# Substitutions in a minibinder against a bleomycin resistance protein

The surface covered by the binder combined the exposed face of several β-strands with neighbouring loops. It belonged to a bleomycin resistance protein from Pseudomonadota, and the binder was a helical miniprotein of 67 residues. All structures and effects on binding described here were predicted by computation, not measured.

Target sequence: MTDHATPNLPSRDFETTSRFYAKIGFEEGWRDEGWMILKRGGLTIEFFPHPDLDPLTSNFSCCLRLDDLDAFYAACLVTGLPETCWGQPRLHPPKVEDSGLRIGALIDPDGTLVRLIQN

Starting binder sequence: QLLSKAERIELREILHNINTMFRFSDISKEDEKEVMSRYERLSKAKSPEEFERRKRELFDFPDSLNQ

Modelled complex:
Amino acid sequence: MTDHATPNLPSRDFETTSRFYAKIGFEEGWRDEGWMILKRGGLTIEFFPHPDLDPLTSNFSCCLRLDDLDAFYAACLVTGLPETCWGQPRLHPPKVEDSGLRIGALIDPDGTLVRLIQN
Amino acid sequence: QLLSKAERIELREILHNINTMFRFSDISKEDEKEVMSRYERLSKAKSPEEFERRKRELFDFPDSLNQ
């Protein structure tokens, strides 16, 4: 394993967060009361407890850079996540942005913005 | 009456989430203007009770667009 960085994101309830991300293929790599690590292939995301978080005002975010964005997005869709404009959880279909990158979004149950970026 | 420190922080956090919706959603420019009008009214609240009421009014509008 080489040096790398991981996002550290809030969770109001680790069980809820773990079950949500498990539906799209993440597995628990570590969990105690103060820390949770979820992994999916080469992706690692980490969580800290934030029981008082208001998901409608949360500013937390990260990027997942994906070799197959469409497969990841499809995995999200088959769980029944809505493609709505507001609220959580929700999905936003990938679009080509001004940068030239294809970018979609997943808003998780805690309001975290997970940007989905095609490598 | 000026907004409290907590209300000013929450206002900035709300705007960030509004901007996320604008960037990723296919809502009309007319609907964007309505959201921003309600945000402006929230920013001018003169009491904690008015702030909470106007916050609810703001969030109700994008919720109605999910239909």
């Amino acid at each position: 394993m080489t040096d790398h960085a991981t996002p550290n994101l809030p969770s109001r309830d680790f069980e809820t967060t773990s079950r949500f991300y498990a539906k799209i293929g993440f597995e628990e790599g570590w969990r105690d009361e103060g820390w949770m690590i979820l992994k999916r292939g080469g992706l690692t995301i980490e969580f800290f407890p934030h029981p008082d978080l208001d998901p409608l005002t949360s500013n937390f975010s990260c990027c997942l850079r994906l070799d197959d964005l469409d497969a990841f997005y499809a995995a999200c869709l088959v769980t029944g996540l809505p493609e709505t404009c507001w609220g959580q959880p929700r999905l936003h279909p990938p679009k080509v942005e001004d940068s030239g990158l294809r970018i979609g979004a997943l808003i998780d149950p805690d309001g975290t913005l997970v940007r989905l970026i095609q490598n | 009456q000026l907004l409290s420190k907590a209300e000013r922080i929450e206002l900035r956090e709300i705007l960030h989430n509004i901007n996320t919706m604008f960037r990723f959603s296919d809502i009309s420019k007319e609907d964007e203007k309505e959201v921003m009008s309600r945000y402006e009214r929230l920013s001018k609240a003169k009491s904690p009770e008015e702030f909470e009421r106007r916050k609810r009014e703001l969030f109700d509008f994008p919720d109605s667009l999910n239909q």

Each round introduced a pair of substitutions into the reference, the best design up to that point, and was judged against it.

## 1. H16K/L65V

In the binder's first helix, His16 lay against target Asn59, while Leu65 in the third helix grazed target Cys85. Predicted affinity was far lower with the pair, which was discarded. Lysine still met Asn59 and valine packed on Cys85, so the contacts did not explain the drop, although valine generally suits helices less well than leucine.

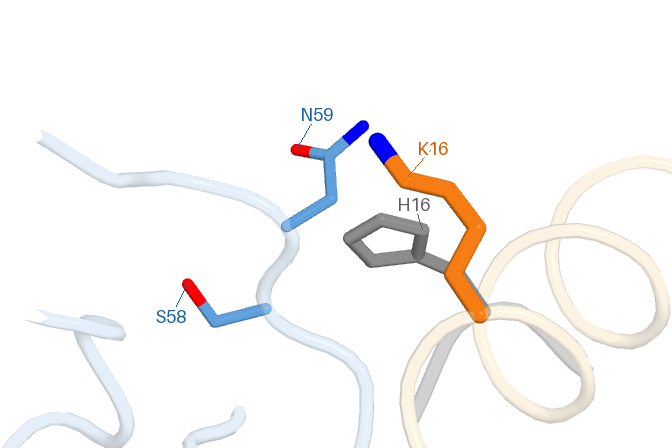
H16K beside target Ser58 and Asn59, with the old side chain in gray, the new in orange and target residues in blue. Each close-up shows one of several predicted models, with close polar atoms joined by dashes; some don't hold up in repeat predictions, and the text doesn't count them.

## 2. R23E/D63E

Binder Arg23, in the first helix, had no stable partner, and Asp63, in the third, only brushed target Trp86. This variant was predicted to bind more tightly and became the reference. Glu23 formed a salt bridge with target Arg115, despite lying near target Glu97, while Glu63 remained peripheral. Binder Phe24 also reached Arg115, though binder Asp26 lost its salt bridge to target Lys95. Reversing the charge near Arg115 was the likelier benefit.

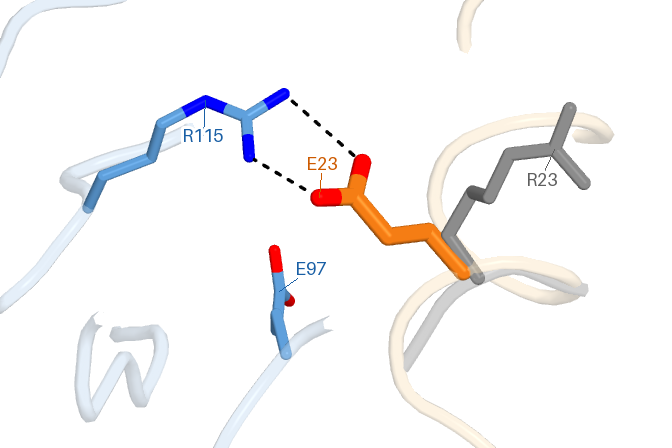
R23E with target Glu97 and Arg115.

## 3. F59L/E63M

Phe59 of the binder's third helix rested on target Leu56 and Trp86, and Glu63 skimmed Trp86. Together the substitutions were predicted to be harmful. Leu59 kept both partners and added a backbone hydrogen bond to Trp86, on which Met63 also packed. These additions may not have compensated for the loss of a broad aromatic ring.

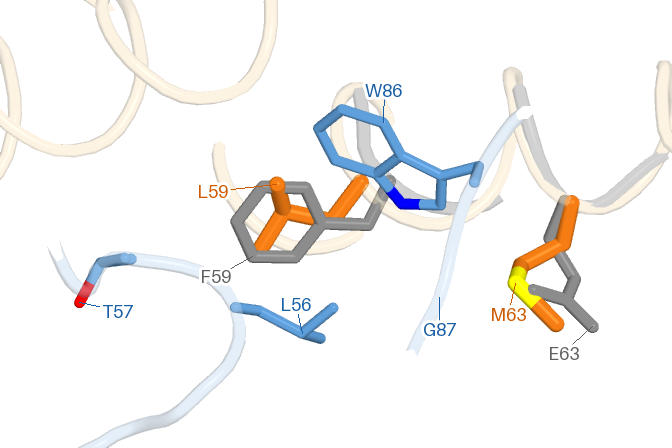
F59L/E63M with target Leu56, Thr57, Trp86 and Gly87.

## 4. E23L/F59I

The substitutions replaced binder Glu23, paired with target Arg115, and binder Phe59, lying on target Leu56 and Trp86. Predicted affinity was lower. Leu23 found no lasting partner, Ile59 reached only Leu56, and binder Phe24 left Arg115. Either substitution could have been responsible, though both rounds that removed the ring at 59 fared worse.

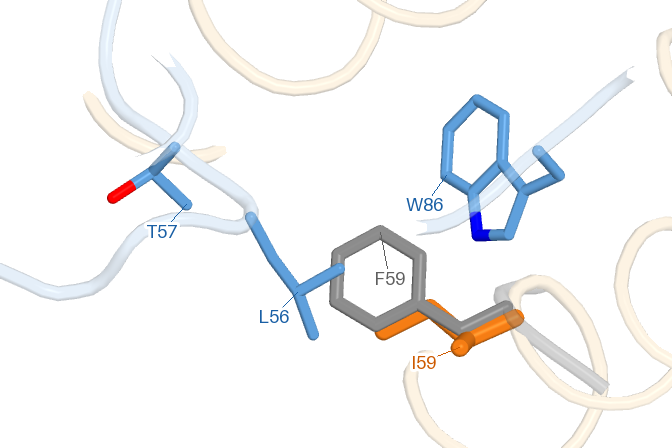
F59I with target Leu56, Thr57 and Trp86.

## 5. E10D/L65K

Glu10, in the binder's first helix, touched target Thr57 near the like-charged Asp54; binder Leu65 had marginal contact with target Cys85. The design was predicted to bind much more weakly. Asp10 stayed on Thr57, Lys65 grazed Cys85 and Trp86, and binder Lys55 gained a salt bridge with Asp54. Nothing in these contacts accounted for so large a loss.

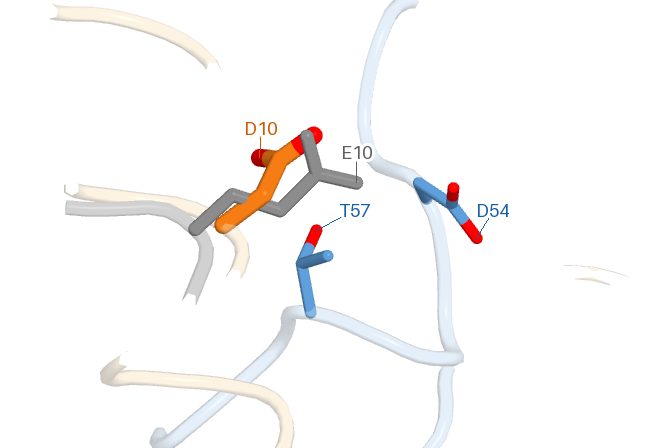
E10D with target Asp54 and Thr57.

## 6. H16F/P62A

Binder His16 contacted target Asn59, and Pro62, within the binder's third helix, sat on target Trp86. Predicted affinity was higher, and both substitutions entered the reference. Phe16 kept Asn59 and extended to target Leu113, which binder Phe24 vacated, while Ala62 stayed on Trp86. A more hydrophobic ring plausibly suited Leu113, and removing proline may have steadied the helix; their contributions could not be separated.

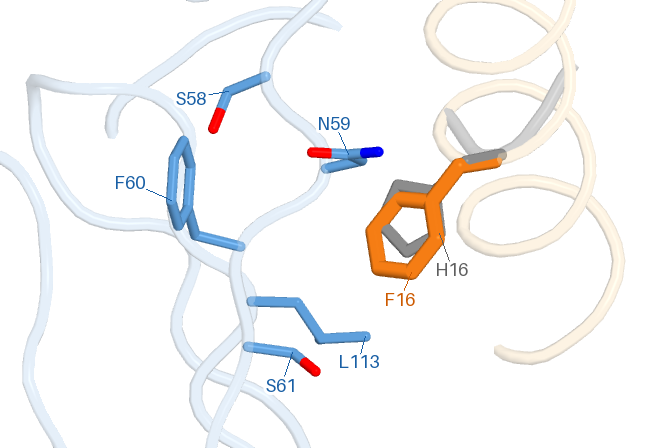
H16F with target Asn59, Phe60 and Leu113.

## 7. E23Y/L65K

Binder Glu23 bridged to target Arg115 and made a backbone hydrogen bond to target Lys95, while binder Leu65 lay at the edge of target Cys85. The pair was predicted to be harmless, but brought no gain and was not kept. Tyr23 packed against and hydrogen-bonded to target Glu97, perhaps offsetting the lost bridge. Lys65 stayed peripheral, and its tolerance here cast suspicion on E10D in round 5.

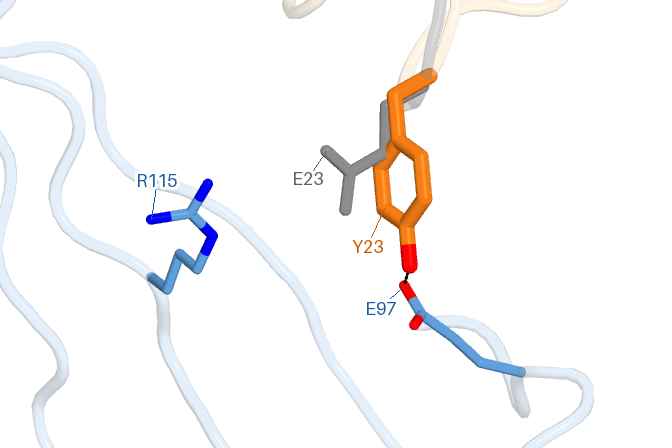
E23Y with target Glu97 and Arg115.

## 8. D26E/N66L

Asp26, in a binder loop, only skirted target Lys95. Asn66, near the binder's C-terminus, packed on target Thr84 and Trp86 and hydrogen-bonded to the backbone of Cys85 and Trp86. Far weaker binding was predicted. Neither new residue held a stable contact, and binder Ser25 left Cys85. Since a leucine side chain cannot form hydrogen bonds, the loss of this polar anchor was the probable cause.

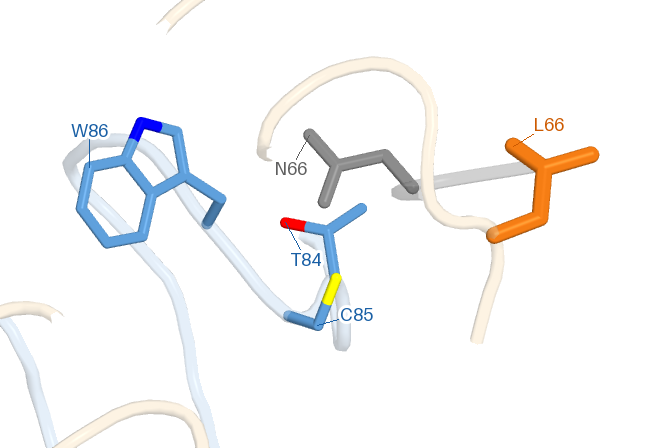
N66L with target Thr84, Cys85 and Trp86.

## 9. E10R/E13H

Both binder glutamates touched target Thr57 from the first helix, with Glu10 also near Asp54 and Glu13 against Asn59. Predicted affinity was essentially unchanged, and the reference stood. His13 hydrogen-bonded to Asn59 and the Thr57 backbone, whereas Arg10 lost steady contact. Gain and loss may have cancelled, or these positions may have contributed little directly.

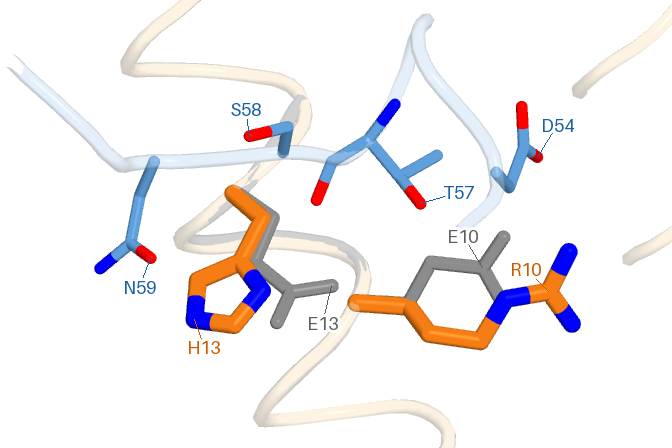
E10R/E13H with target Asp54, Thr57 and Asn59.

## 10. I14L/F16N

In the binder's first helix, Ile14 rested on target Thr57, and Phe16 spanned target Asn59 and Leu113. The variant was predicted to bind more weakly. Leu14 shifted to target Trp86, and Asn16 retained only Asn59. The result was consistent with a preference for hydrophobic cover over Leu113, although reduced packing on Thr57 could also have mattered.

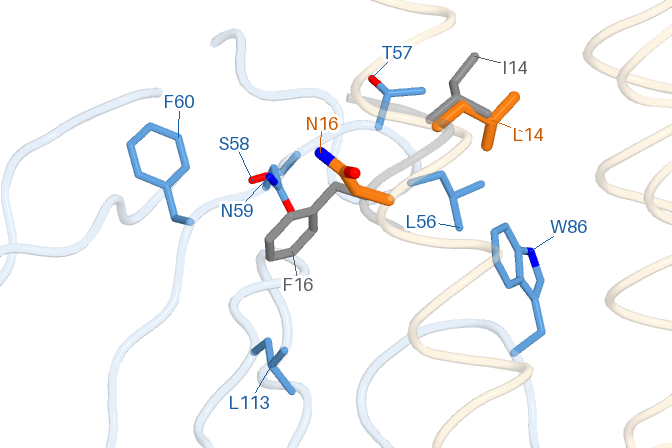
I14L/F16N with target Thr57, Asn59, Trp86 and Leu113.

## 11. N17A/S25N

Asn17, in the binder's first helix, hydrogen-bonded to the backbone of target Leu56 and Ser58 and packed on Trp86; binder loop residue Ser25 touched target Cys85. These substitutions were predicted to be harmful. Asn25 kept Cys85, but Ala17 retained only Trp86, and binder residues 10, 13 and 18 each lost a contact. The missing hydrogen bonds had probably helped to seat the helix.

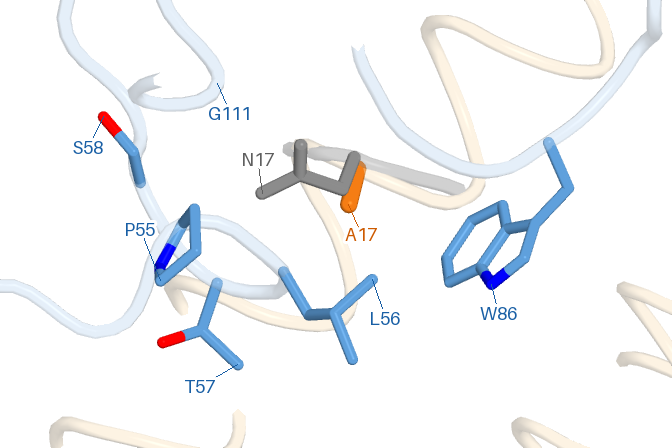
N17A with target Leu56, Ser58 and Trp86.

## 12. E13G/N17Q

Binder Glu13 lay on target Thr57 and Asn59, one turn from Asn17 and its bonds to the backbone of target Leu56 and Ser58. Tighter binding was predicted, making this the new reference. Gln17 bonded to the backbone of target Ser58 and Gly111 while packing on Leu56 and Trp86, and binder Phe24 regained target Leu113. The longer amide apparently bridged two target loops, and Gly13, in only light contact, may have allowed a closer approach.

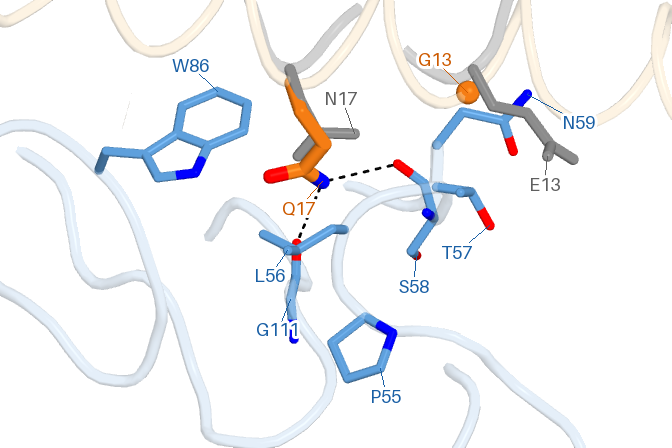
E13G/N17Q with target Leu56, Ser58, Asn59, Trp86 and Gly111.

## 13. E23Y/S25L

Binder Glu23 was paired with target Arg115, and binder Ser25 sat against target Cys85. Predicted affinity was lower. Tyr23 again engaged target Glu97, while Leu25 touched Cys85 and target His92, and binder Ile27 lost Cys85. Because E23Y had been tolerated in round 7, a bulkier residue disturbing the binder loop seemed the likelier explanation.

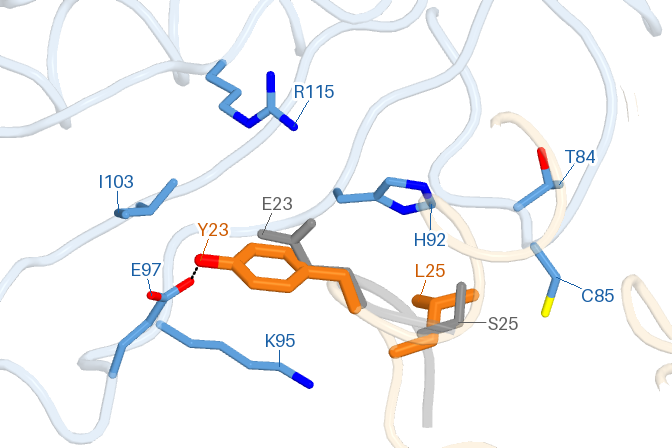
E23Y/S25L with target Cys85, His92, Glu97 and Arg115.

## 14. I9R/N66D

Ile9, in the binder's first helix, had no regular target contact, whereas binder Asn66 touched target Thr84 and bonded to the backbone of Cys85 and Trp86. The pair was predicted to be neutral and was not retained. Arg9 remained unengaged, and Asp66 preserved hydrogen bonds to both residues. Set beside round 8, this suggested that hydrogen bonding mattered more at 66 than charge.

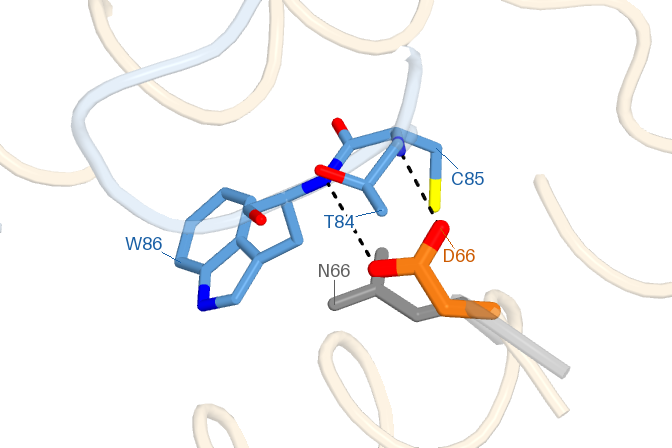
N66D with target Thr84, Cys85 and Trp86.

## 15. Q17R/E23D

Binder Gln17 linked the backbone of target Ser58 and Gly111, and binder Glu23 paired with target Arg115. The design was predicted to bind about as tightly as the reference, which stayed in place. Arg17 kept both links and added one to the backbone of target Pro55, but approached the like-charged target Arg90. The shorter Asp23 lost the salt bridge, so opposing effects may have balanced.

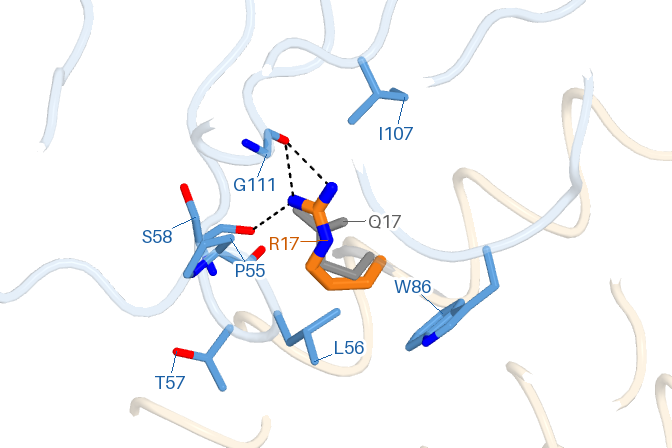
Q17R with target Pro55, Ser58, Trp86 and Gly111.

## 16. Q17Y/L65V

The residues replaced were binder Gln17, bonded to target Ser58 and Gly111, and binder Leu65, just reaching target Cys85. Predicted affinity fell sharply. Tyr17 still packed on target Leu56 and Trp86, but its hydrogen bonds moved to target Gly87, Gln88 and Arg90; Val65 packed on Cys85. Losing the original backbone bonds probably hurt, although L65V had also accompanied the large drop in round 1.

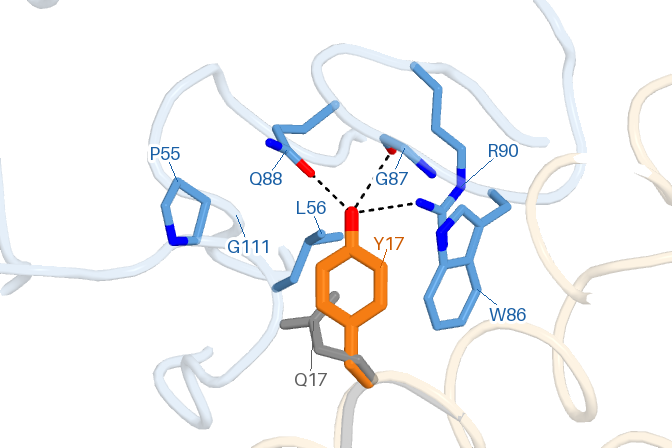
Q17Y with target Trp86, Gly87, Gln88, Arg90 and Gly111.

## 17. I18V/L65Y

Ile18 of the binder's first helix packed on target Trp86, and binder Leu65 brushed target Cys85. The substitutions were predicted to be harmless, without displacing the reference. Val18 kept Trp86, and Tyr65 packed on Cys85, which binder Ile27 no longer touched. Both positions appeared to allow some variation in size.

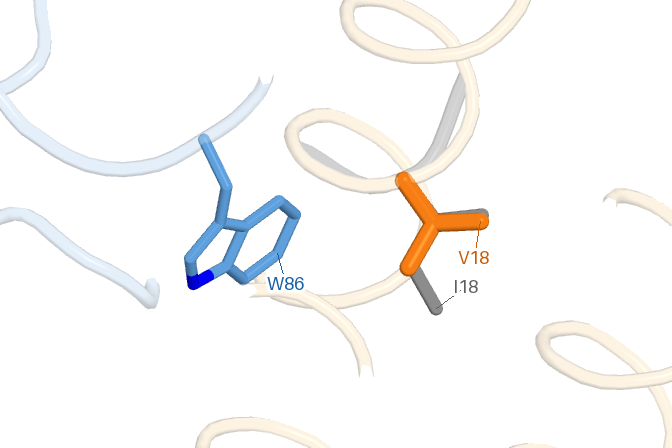
I18V with target Trp86.

## The final design and the preferences of the target

The best design came from round 12 and carried E13G/H16F/N17Q/R23E/P62A/D63E. It was predicted to bind far more tightly than the starting binder, with a confidently modelled interface.

Final binder sequence: QLLSKAERIELRGILFQINTMFEFSDISKEDEKEVMSRYERLSKAKSPEEFERRKRELFDFAESLNQ

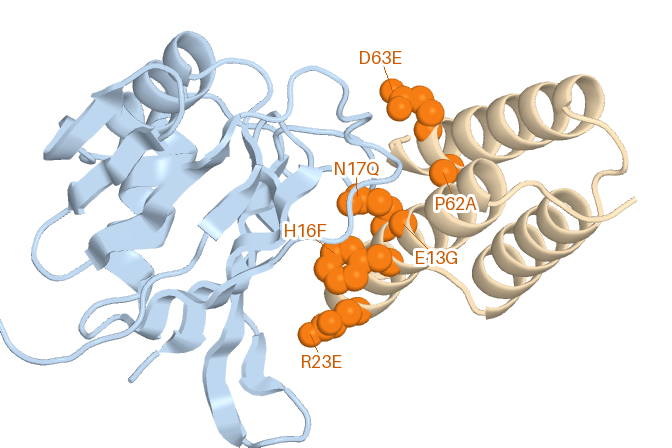
The final complex, with the target in pale blue, the binder in pale orange and side chains that differ from the start as orange spheres.

The predictions favored hydrophobic packing on two areas of the target. Trp86 was surrounded by binder Ile18, Met21, Phe59 and Ala62, with phenylalanine faring better than aliphatic residues at 59. On the strands, binder Phe16, Thr20 and Phe24 covered Leu113, and Phe24 also reached His92, Ile103 and Ala105. Positions 20, 21 and 24 were never varied, so their importance was inferred from contacts alone.

Polar side chains were favored where they could bond to the target backbone: glutamine, or possibly arginine, at binder position 17 for Ser58 and Gly111, and asparagine or aspartate at 66 for Cys85 and Trp86. Glutamate at 23 suited target Arg115, though its salt bridge appeared replaceable.

With the caveat that every substitution was tested in a pair, the predictions argued against lysine or asparagine at binder position 16, alanine or tyrosine at 17, leucine at 66, larger residues at 25, valine at 65 and perhaps aspartate at 10. Extra contacts alone did not reliably raise predicted affinity, and designs that gave up the backbone hydrogen bonds at 17 or 66 consistently fared worse.